A tyrosine on one of the target's strands, lying beside a helix, is the landmark of this site. The target is a NIPSNAP domain-containing protein from a marine sediment metagenome, possibly just one domain of it, and the binder is a 92-residue minibinder. Every structure and binding outcome here is a computer prediction, not a measurement.

Target sequence: MVVYMLTVWYPFNKAQEVTNIVSKYTTFPDFITKWRVFGTAAGKKGVKSYNLIYVQDDKTAEATAYIVRLQQEFTDAVDGYTYKVEILLSMSDMQKAQAVKL

Starting binder: EITFNNKEDFNKAIEETINKAFSERDRAAKYYSKKYDKDKKPTVPFFFMLEQEKDKKEKTITTKIDYLIIVIDKNGNLLEVKGGKTKLIYKQ

Folding the sequences together gives this model.
């Protein structure tokens, strides 16, 4: 299981436009096993959303392409929409990578 | 940094950049899994980040794609580092 963080920012006055697009997506490809959405405020930048996306180990390339295509639809349609998608590493993997420098 | 004035070429470049990063991860994983016995197999941490932002004032869409592959043996020694930083800009 591979975990992605999708971080999203959009202005408060664009929330309805974002919701309209979200409402089109009632299912995801089978390789996305869970998608948890969390929101908060980011001051003048508006809404900040944290999305934890759980992906089958052998489908990361396909999932990345899918996530990016989906997020491009929001970016195209909504002025001020910004996102970042990252693959999250376990603490163990993070420590191994940092040890190379230490 | 590469600038595009054609949206189709911009999207193609994004897809090619993603595919390159994951292809390099797959190459490293395959190579090192075949080179080492199961109990001595190196680990292959993979860092991937993609960020996209539209600037209405400048009429641009900017995509940044970063990846880093690190191959570490059982003792913590570095066997390989491979990575890339790409900035793609669509000017509307």
């Amino acid at each position: 299981m591979v975990v992605y963080m999708l971080t999203v920012w959009y202005p408060f006055n664009k929330a309805q436009e974002v919701t309209n697009i979200v409402s089109k997506y009632t299912t995801f490809p089978d390789f996305i096993t869970k998608w948890r959405v969390f929101g908060t405020a980011a001051g003048k930048k508006g809404v900040k959303s944290y999305n934890l996306i759980y992906v089958q180990d052998d489908k990361t390339a396909e999932a990345t392409a899918y996530i990016v295509r989906l997020q491009q639809e929001f970016t195209d349609a909504v002025d001020g929409y910004t996102y970042k998608v990252e693959i999250l590493l376990s603490m163990s993997d993070m420590q191994k990578a940092q040890a190379v420098k230490l | 940094e590469i600038t595009f004035n054609n949206k189709e070429d911009f999207n193609k470049a994004i897809e090619e950049t993603i595919n390159k990063a994951f292809s390099e991860r797959d190459r490293a994983a395959k190579y090192y899994s075949k080179k080492y016995d199961k109990d001595k197999k190196p680990t292959v941490p993979f860092f991937f980040m993609l960020e996209q932002e539209k600037d209405k004032k400048e009429k641009t869409i900017t995509t940044k794609i970063d990846y880093l592959i690190i191959v570490i043996d059982k003792n913590g020694n570095l066997l390989e580092v491979k990575g890339g930083k790409t900035k793609l800009i669509y000017k509307q």

The binder's second strand pairs with the target strand carrying that tyrosine, Y83, while its first helix lies against the target helix running through T60 and Q72. Each step makes several swaps in the binder and is compared with the parent sequence, the best design so far.

## Step 1

Problem: Binder L50 packs against target V68, Y83 and V85, and binder Q52 contacts target T75 and Y83. Would you expect L50→I + Q52→K to destabilise the complex?

Solution: Yes, it is likely destabilised, and severely. No reliable binding pose emerges. Isoleucine's early branch may fit poorly, or lysine may be a poor substitute for the hydrogen-bonding amide.

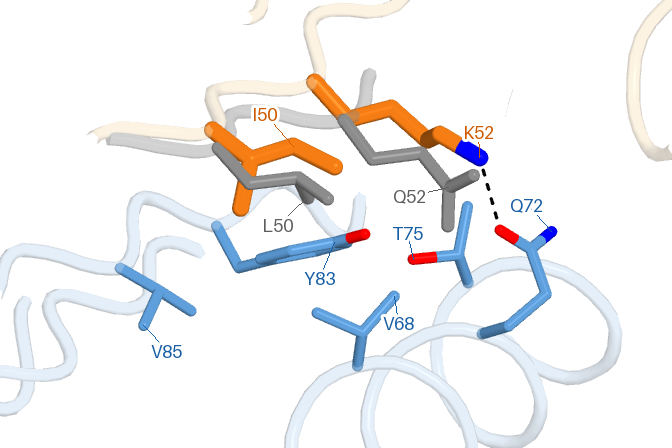
L50→I + Q52→K near target V68, Y83 and V85, with old side chains gray, new ones orange and target residues blue. Here and below, any dashes link polar atoms that lie close in one sampled model; the text follows the consensus of the predictions, so the two can differ.

## Step 2

Problem: Binder D9 has no steady target contact, and binder E53 rests on target T82. Is D9→E + E53→T a help, a hindrance or neither?

Solution: Neither, by prediction, so the parent stays. Binder E9 remains off the interface and T53 only grazes target T82, suggesting that this contact matters little.

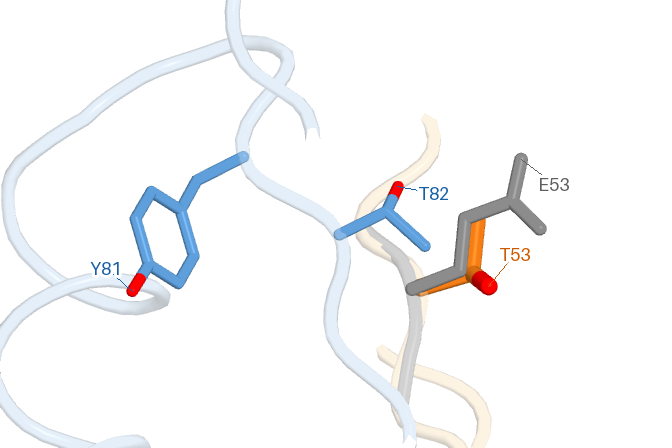
E53→T beside target Y81 and T82.

## Step 3

Problem: Binder E15 forms a salt bridge with target R69. Binder F47 packs on target L89 and A97, F48 on T64 and I87, and E51 on K84. Does E15→I + F47→M + F48→H + E51→R improve or spoil binding?

Solution: It is predicted to spoil it badly, leaving no dependable pose. Losing two phenyl rings and a salt bridge could all contribute.

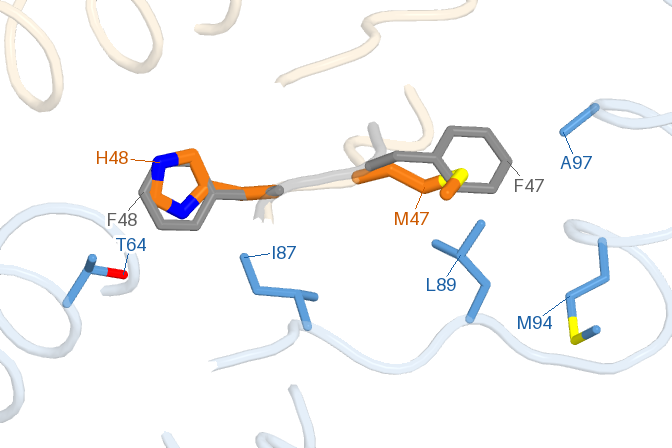
F47→M + F48→H among target T64, I87, L89 and A97.

## Step 4

Problem: Binder R25 hydrogen-bonds to target T60 and binder I72 packs on target K96 and V100, while L50 and E53 sit as before. What is the net effect of R25→F + L50→M + E53→K + I72→V?

Solution: A net loss in predicted binding. Binder M50 keeps its backbone bond but packs only on target V68, F25 finds no steady partner, and V72 hardly reaches the target. Thinner packing is a likely cause.

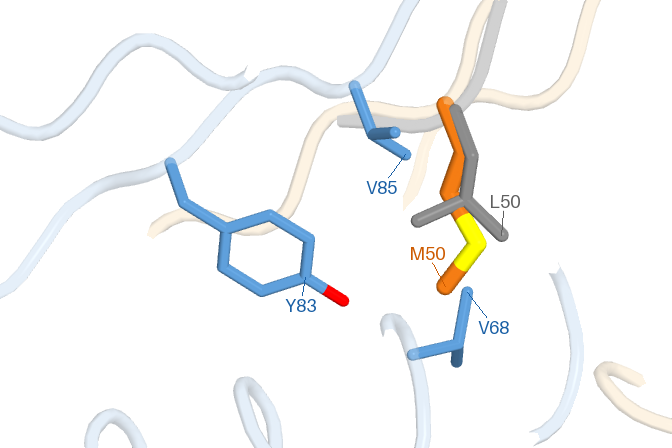
L50→M beside target V68, Y83 and V85.

## Step 5

Problem: Binder F22 covers target T60, A61, T64 and I87, and binder I14 brushes target V68 and Q72. Binder E51 and E53 lie on target K84 and T82. Is I14→V + F22→T + E51→R + E53→Q bad news?

Solution: Yes, modelled binding suffers. Binder T22 reaches only target T60 and A61, and R51 puts a positive charge near target K84. Both lost coverage and repulsion are plausible reasons.

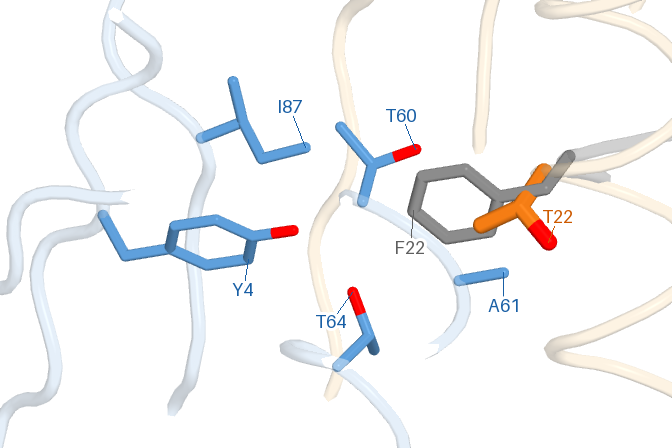
F22→T near target T60, A61, T64 and I87.

## Step 6

Problem: Binder K7 and K54 form salt bridges with target D76 and D79, while binder F22 and L50 pack against the target's helix and strand. How would binding shift with K7→R + F22→N + L50→F + K54→E?

Solution: It would likely weaken sharply, and the pose becomes uncertain. Binder E54 would bring acid towards acid and F50 may be too bulky, though the causes cannot be separated.

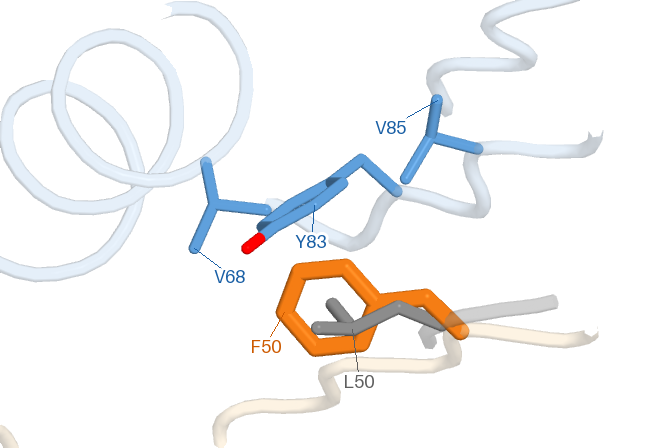
L50→F laid onto the parent's pose, with target V68, Y83 and V85.

## Step 7

Problem: Binder F22 and F48 both pack on target T64 and I87. Would you expect F22→M + F48→Y to destabilise the complex?

Solution: Yes, a large destabilisation is predicted, with no trustworthy pose. Tyrosine adds a hydroxyl that this largely nonpolar patch may not accommodate, but the methionine could also matter.

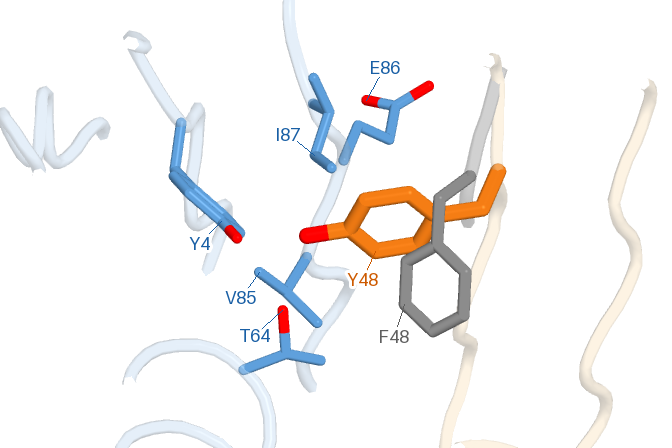
F48→Y laid onto the parent's pose, with target T64, V85 and I87.

## Step 8

Problem: Binder L50 sits against target V68, Y83 and V85, and binder I72 against target K96 and V100. What is your verdict on L50→R + I72→V?

Solution: A major predicted hindrance, with no convincing pose. I72→V also appears in the milder loss of step 4, which casts suspicion on the long, charged arginine.

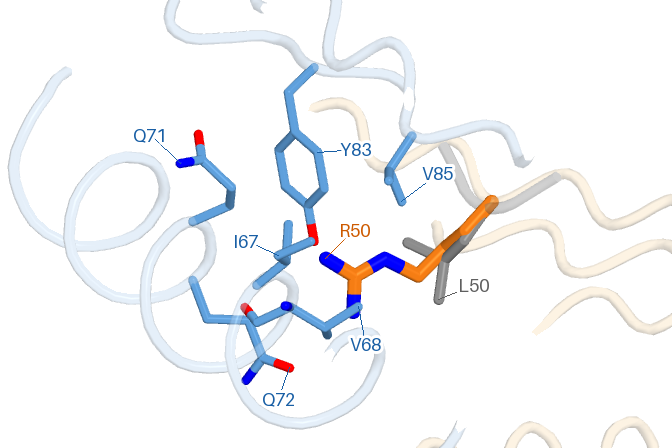
L50→R laid onto the parent's pose, with target V68, Q72, Y83 and V85.

## Step 9

Problem: Binder R25 bonds to target T60, F48 packs on T64 and I87, E53 touches T82, and I70 grazes V100. Does R25→K + F48→M + E53→D + I70→E improve or spoil binding?

Solution: It spoils computed binding severely, and no pose is well supported. Methionine may not replace the flat ring, and a charge at binder position 70 might disturb the binder's own fold.

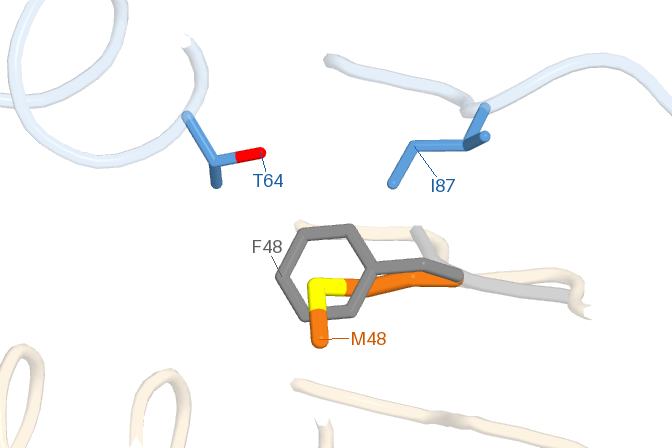
F48→M beside target T64 and I87.

## Step 10

Problem: Binder F22 covers target T60, A61, T64 and I87, and binder P45 skims target D93. Binder E16 and T86 have no steady target contacts. What is the net effect of E16→S + F22→H + P45→L + T86→V?

Solution: A net gain in predicted binding, and all four swaps enter the parent sequence. Binder H22 hydrogen-bonds to target T60 and T64, L45 packs on target D93 and A97, and binder G76 gains a backbone bond to target K101. S16 and V86 stay off the interface. Histidine may suit the threonine hydroxyls, and leucine may suit a strand better than proline, but neither is tested alone.

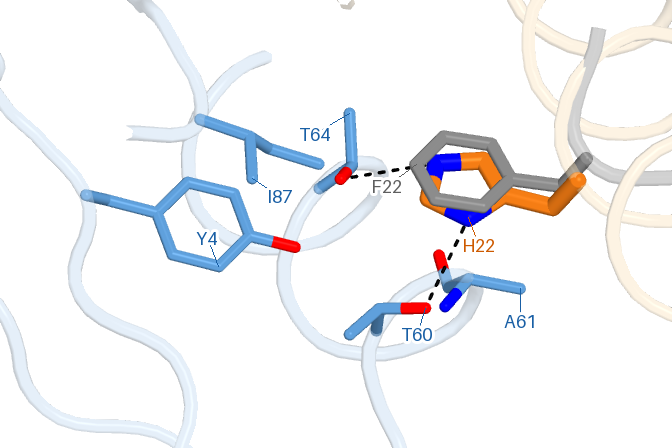
F22→H near target T60, A61, T64 and I87.

## Step 11

Problem: Binder L45 packs on target D93 and A97, and binder F48 on target T64 and I87. Is L45→N + F48→Y bad news?

Solution: Yes, predicted binding suffers greatly and the pose is unresolved. Both swaps add polarity to packing positions. F48→Y is shared with step 7, which strengthens the suspicion against it.

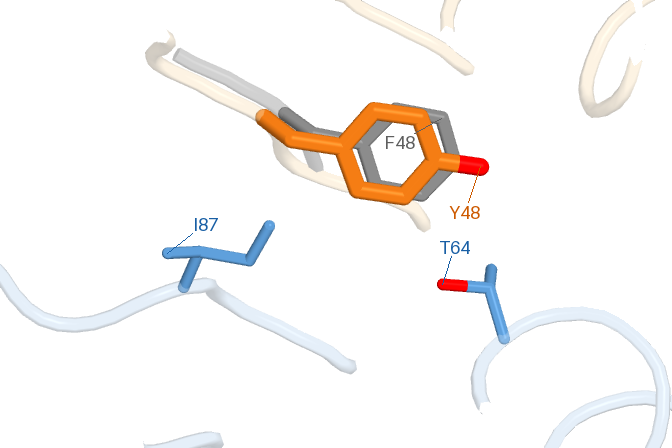
F48→Y beside target T64 and I87.

## Step 12

Problem: Binder H22 bonds to target T60 and T64, F46 packs on I87, I72 packs on V100, and G76 pairs with the K101 backbone. How would binding shift with H22→S + F46→Y + I72→M + G76→I?

Solution: It would probably weaken a great deal, as no credible pose appears. Serine covers less surface, tyrosine brings a hydroxyl towards target I87, and the loop may need glycine's flexibility.

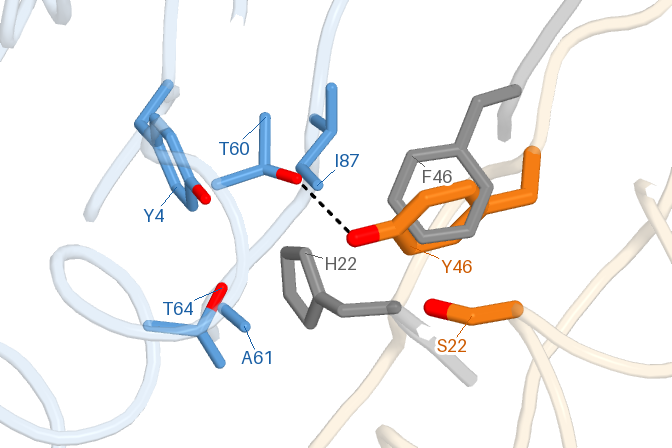
H22→S + F46→Y near target T60, T64 and I87.

## Step 13

Problem: Binder N11 hydrogen-bonds to target Q72, and binder R25 now has no steady target contact. Would you expect N11→L + R25→H to destabilise the complex?

Solution: No, it is likely stabilised, and both swaps are carried forward. Binder L11 packs on target Q72, while H25 stays clear of the target. Binder Q52 trades its side-chain bond to target Y83 for one to T75, and binder I61 now packs on T75 too. The gain may come from closer packing along this helix.

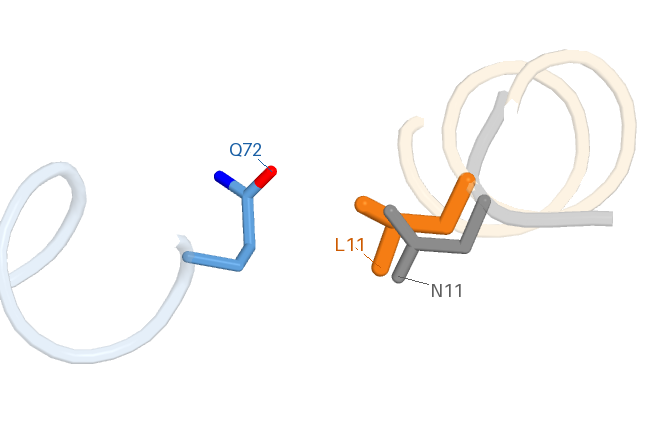
N11→L beside target Q72.

## Step 14

Problem: Binder E51 lies on target K84, and binder Q52 hydrogen-bonds to target Q72 and T75. Is E51→D + Q52→L a help, a hindrance or neither?

Solution: A predicted hindrance. Binder D51 still touches target K84 and L52 still packs on target T75 and Y83, but leucine cannot make the side-chain hydrogen bonds. Binder L50 also slips off target V68 and V85, so the amide may help seat the strand.

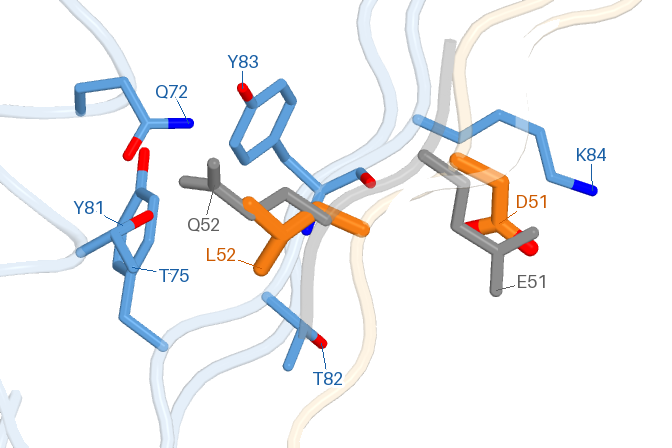
E51→D + Q52→L near target Q72, T75, Y83 and K84.

## Step 15

Problem: Binder L50 packs on target V68, Y83 and V85, and binder K56 forms a salt bridge with target D79. Does L50→D + K56→Y improve or spoil binding?

Solution: It tends to spoil predicted binding. Binder D50 hydrogen-bonds to target Y83 but leaves both valines, and Y56 bonds to the target G80 backbone. Target D79 loses its salt bridges to binder positions 54 and 56, which the new bonds apparently cannot offset.

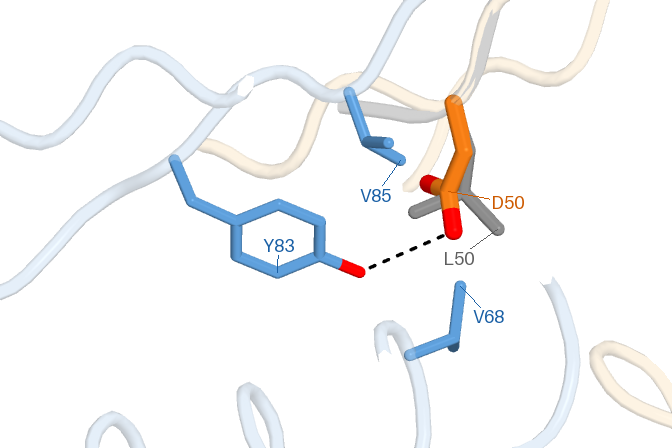
L50→D beside target V68, Y83 and V85.

## Step 16

Problem: Binder H22 bonds to target T64 and binder N75 to target K101, while L50 and K56 sit as before. What is the net effect of H22→N + L50→Y + K56→Y + N75→D?

Solution: A large predicted loss, with no reliable pose. As in step 6, asparagine at binder position 22 accompanies a ring at 50, so lost coverage or crowding could be responsible.

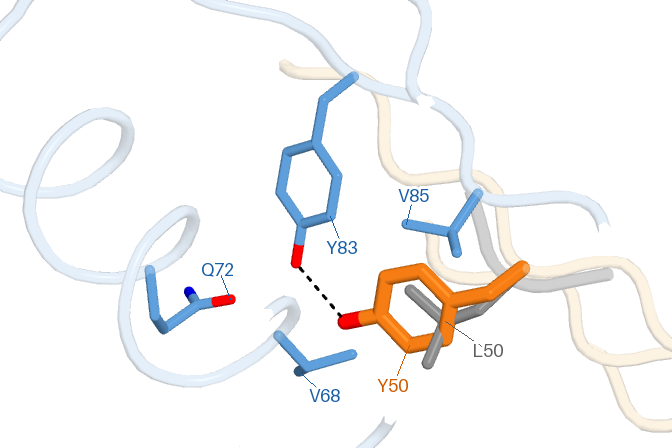
L50→Y near target V68, Q72, Y83 and V85.

## Step 17

Problem: Binder H22 contacts target T60, A61 and T64, and binder L45 packs on target D93 and A97. Is H22→F + L45→I bad news?

Solution: No, the prediction is neutral, and the parent stays. Binder F22 gives up the hydrogen bond but reaches target I87, and I45 adds target L89. Either ring seems workable at 22, so histidine may not explain the gain in step 10.

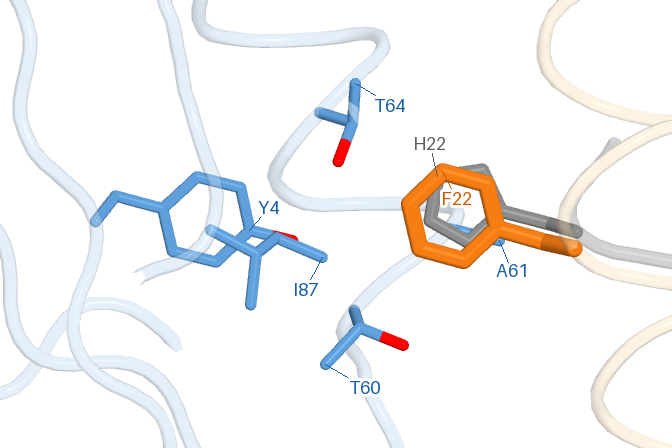
H22→F near target T60, A61, T64 and I87.

## Step 18

Problem: Binder Q52 bonds to target Q72 and T75, and binder I61 packs on target T75. How would binding shift with Q52→K + I61→A?

Solution: It would likely weaken sharply. Binder K52 keeps target Q72 and Y83, but both swapped positions lose T75, and binder K54 loses its bonds to target D76 and D79. This end of the interface probably loosens.

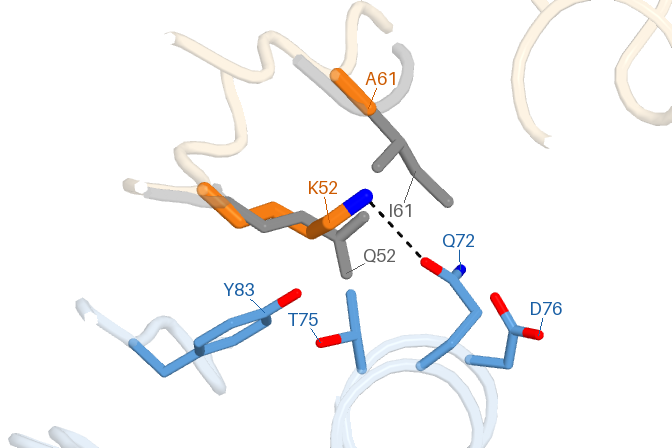
Q52→K + I61→A near target Q72, T75, D76 and Y83.

## What this target wants

The best design comes from step 13. It carries N11→L + E16→S + F22→H + R25→H + P45→L + T86→V and is predicted to bind far better than the start, with a confidently modelled interface.

Final binder: EITFNNKEDFLKAIESTINKAHSEHDRAAKYYSKKYDKDKKPTVLFFFMLEQEKDKKEKTITTKIDYLIIVIDKNGNLLEVKGGKVKLIYKQ

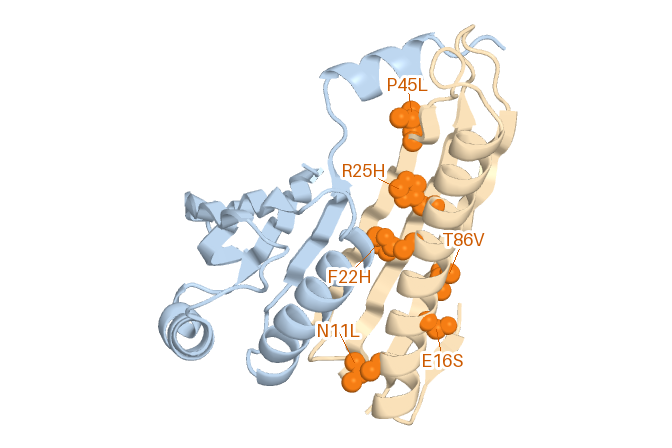
The final complex, with the target pale blue, the binder pale orange and side chains that differ from the start as orange spheres.

The predictions favor a binder strand whose positions 48, 50 and 52 pair with the backbone of target I87, V85 and Y83. The preferred side chains are phenylalanine at 48 against target T64 and I87, leucine at 50 against V68, Y83 and V85, and glutamine at 52 bonding to Q72 and T75. Every variant that changes one of these fares worse, though always alongside other swaps.

Around this core, they favor histidine or phenylalanine at binder position 22, leucine or isoleucine at 45, and nonpolar packing from L11 and I61 on target Q72 and T75. Binder lysines at 7, 54 and 56 complement target D76 and D79, while positions 9 and 53 appear more forgiving.

The changes to avoid, on these predictions, are added polarity at binder position 48, bulk or charge at 50, a small side chain at 22, and like charges facing target D79 or K84.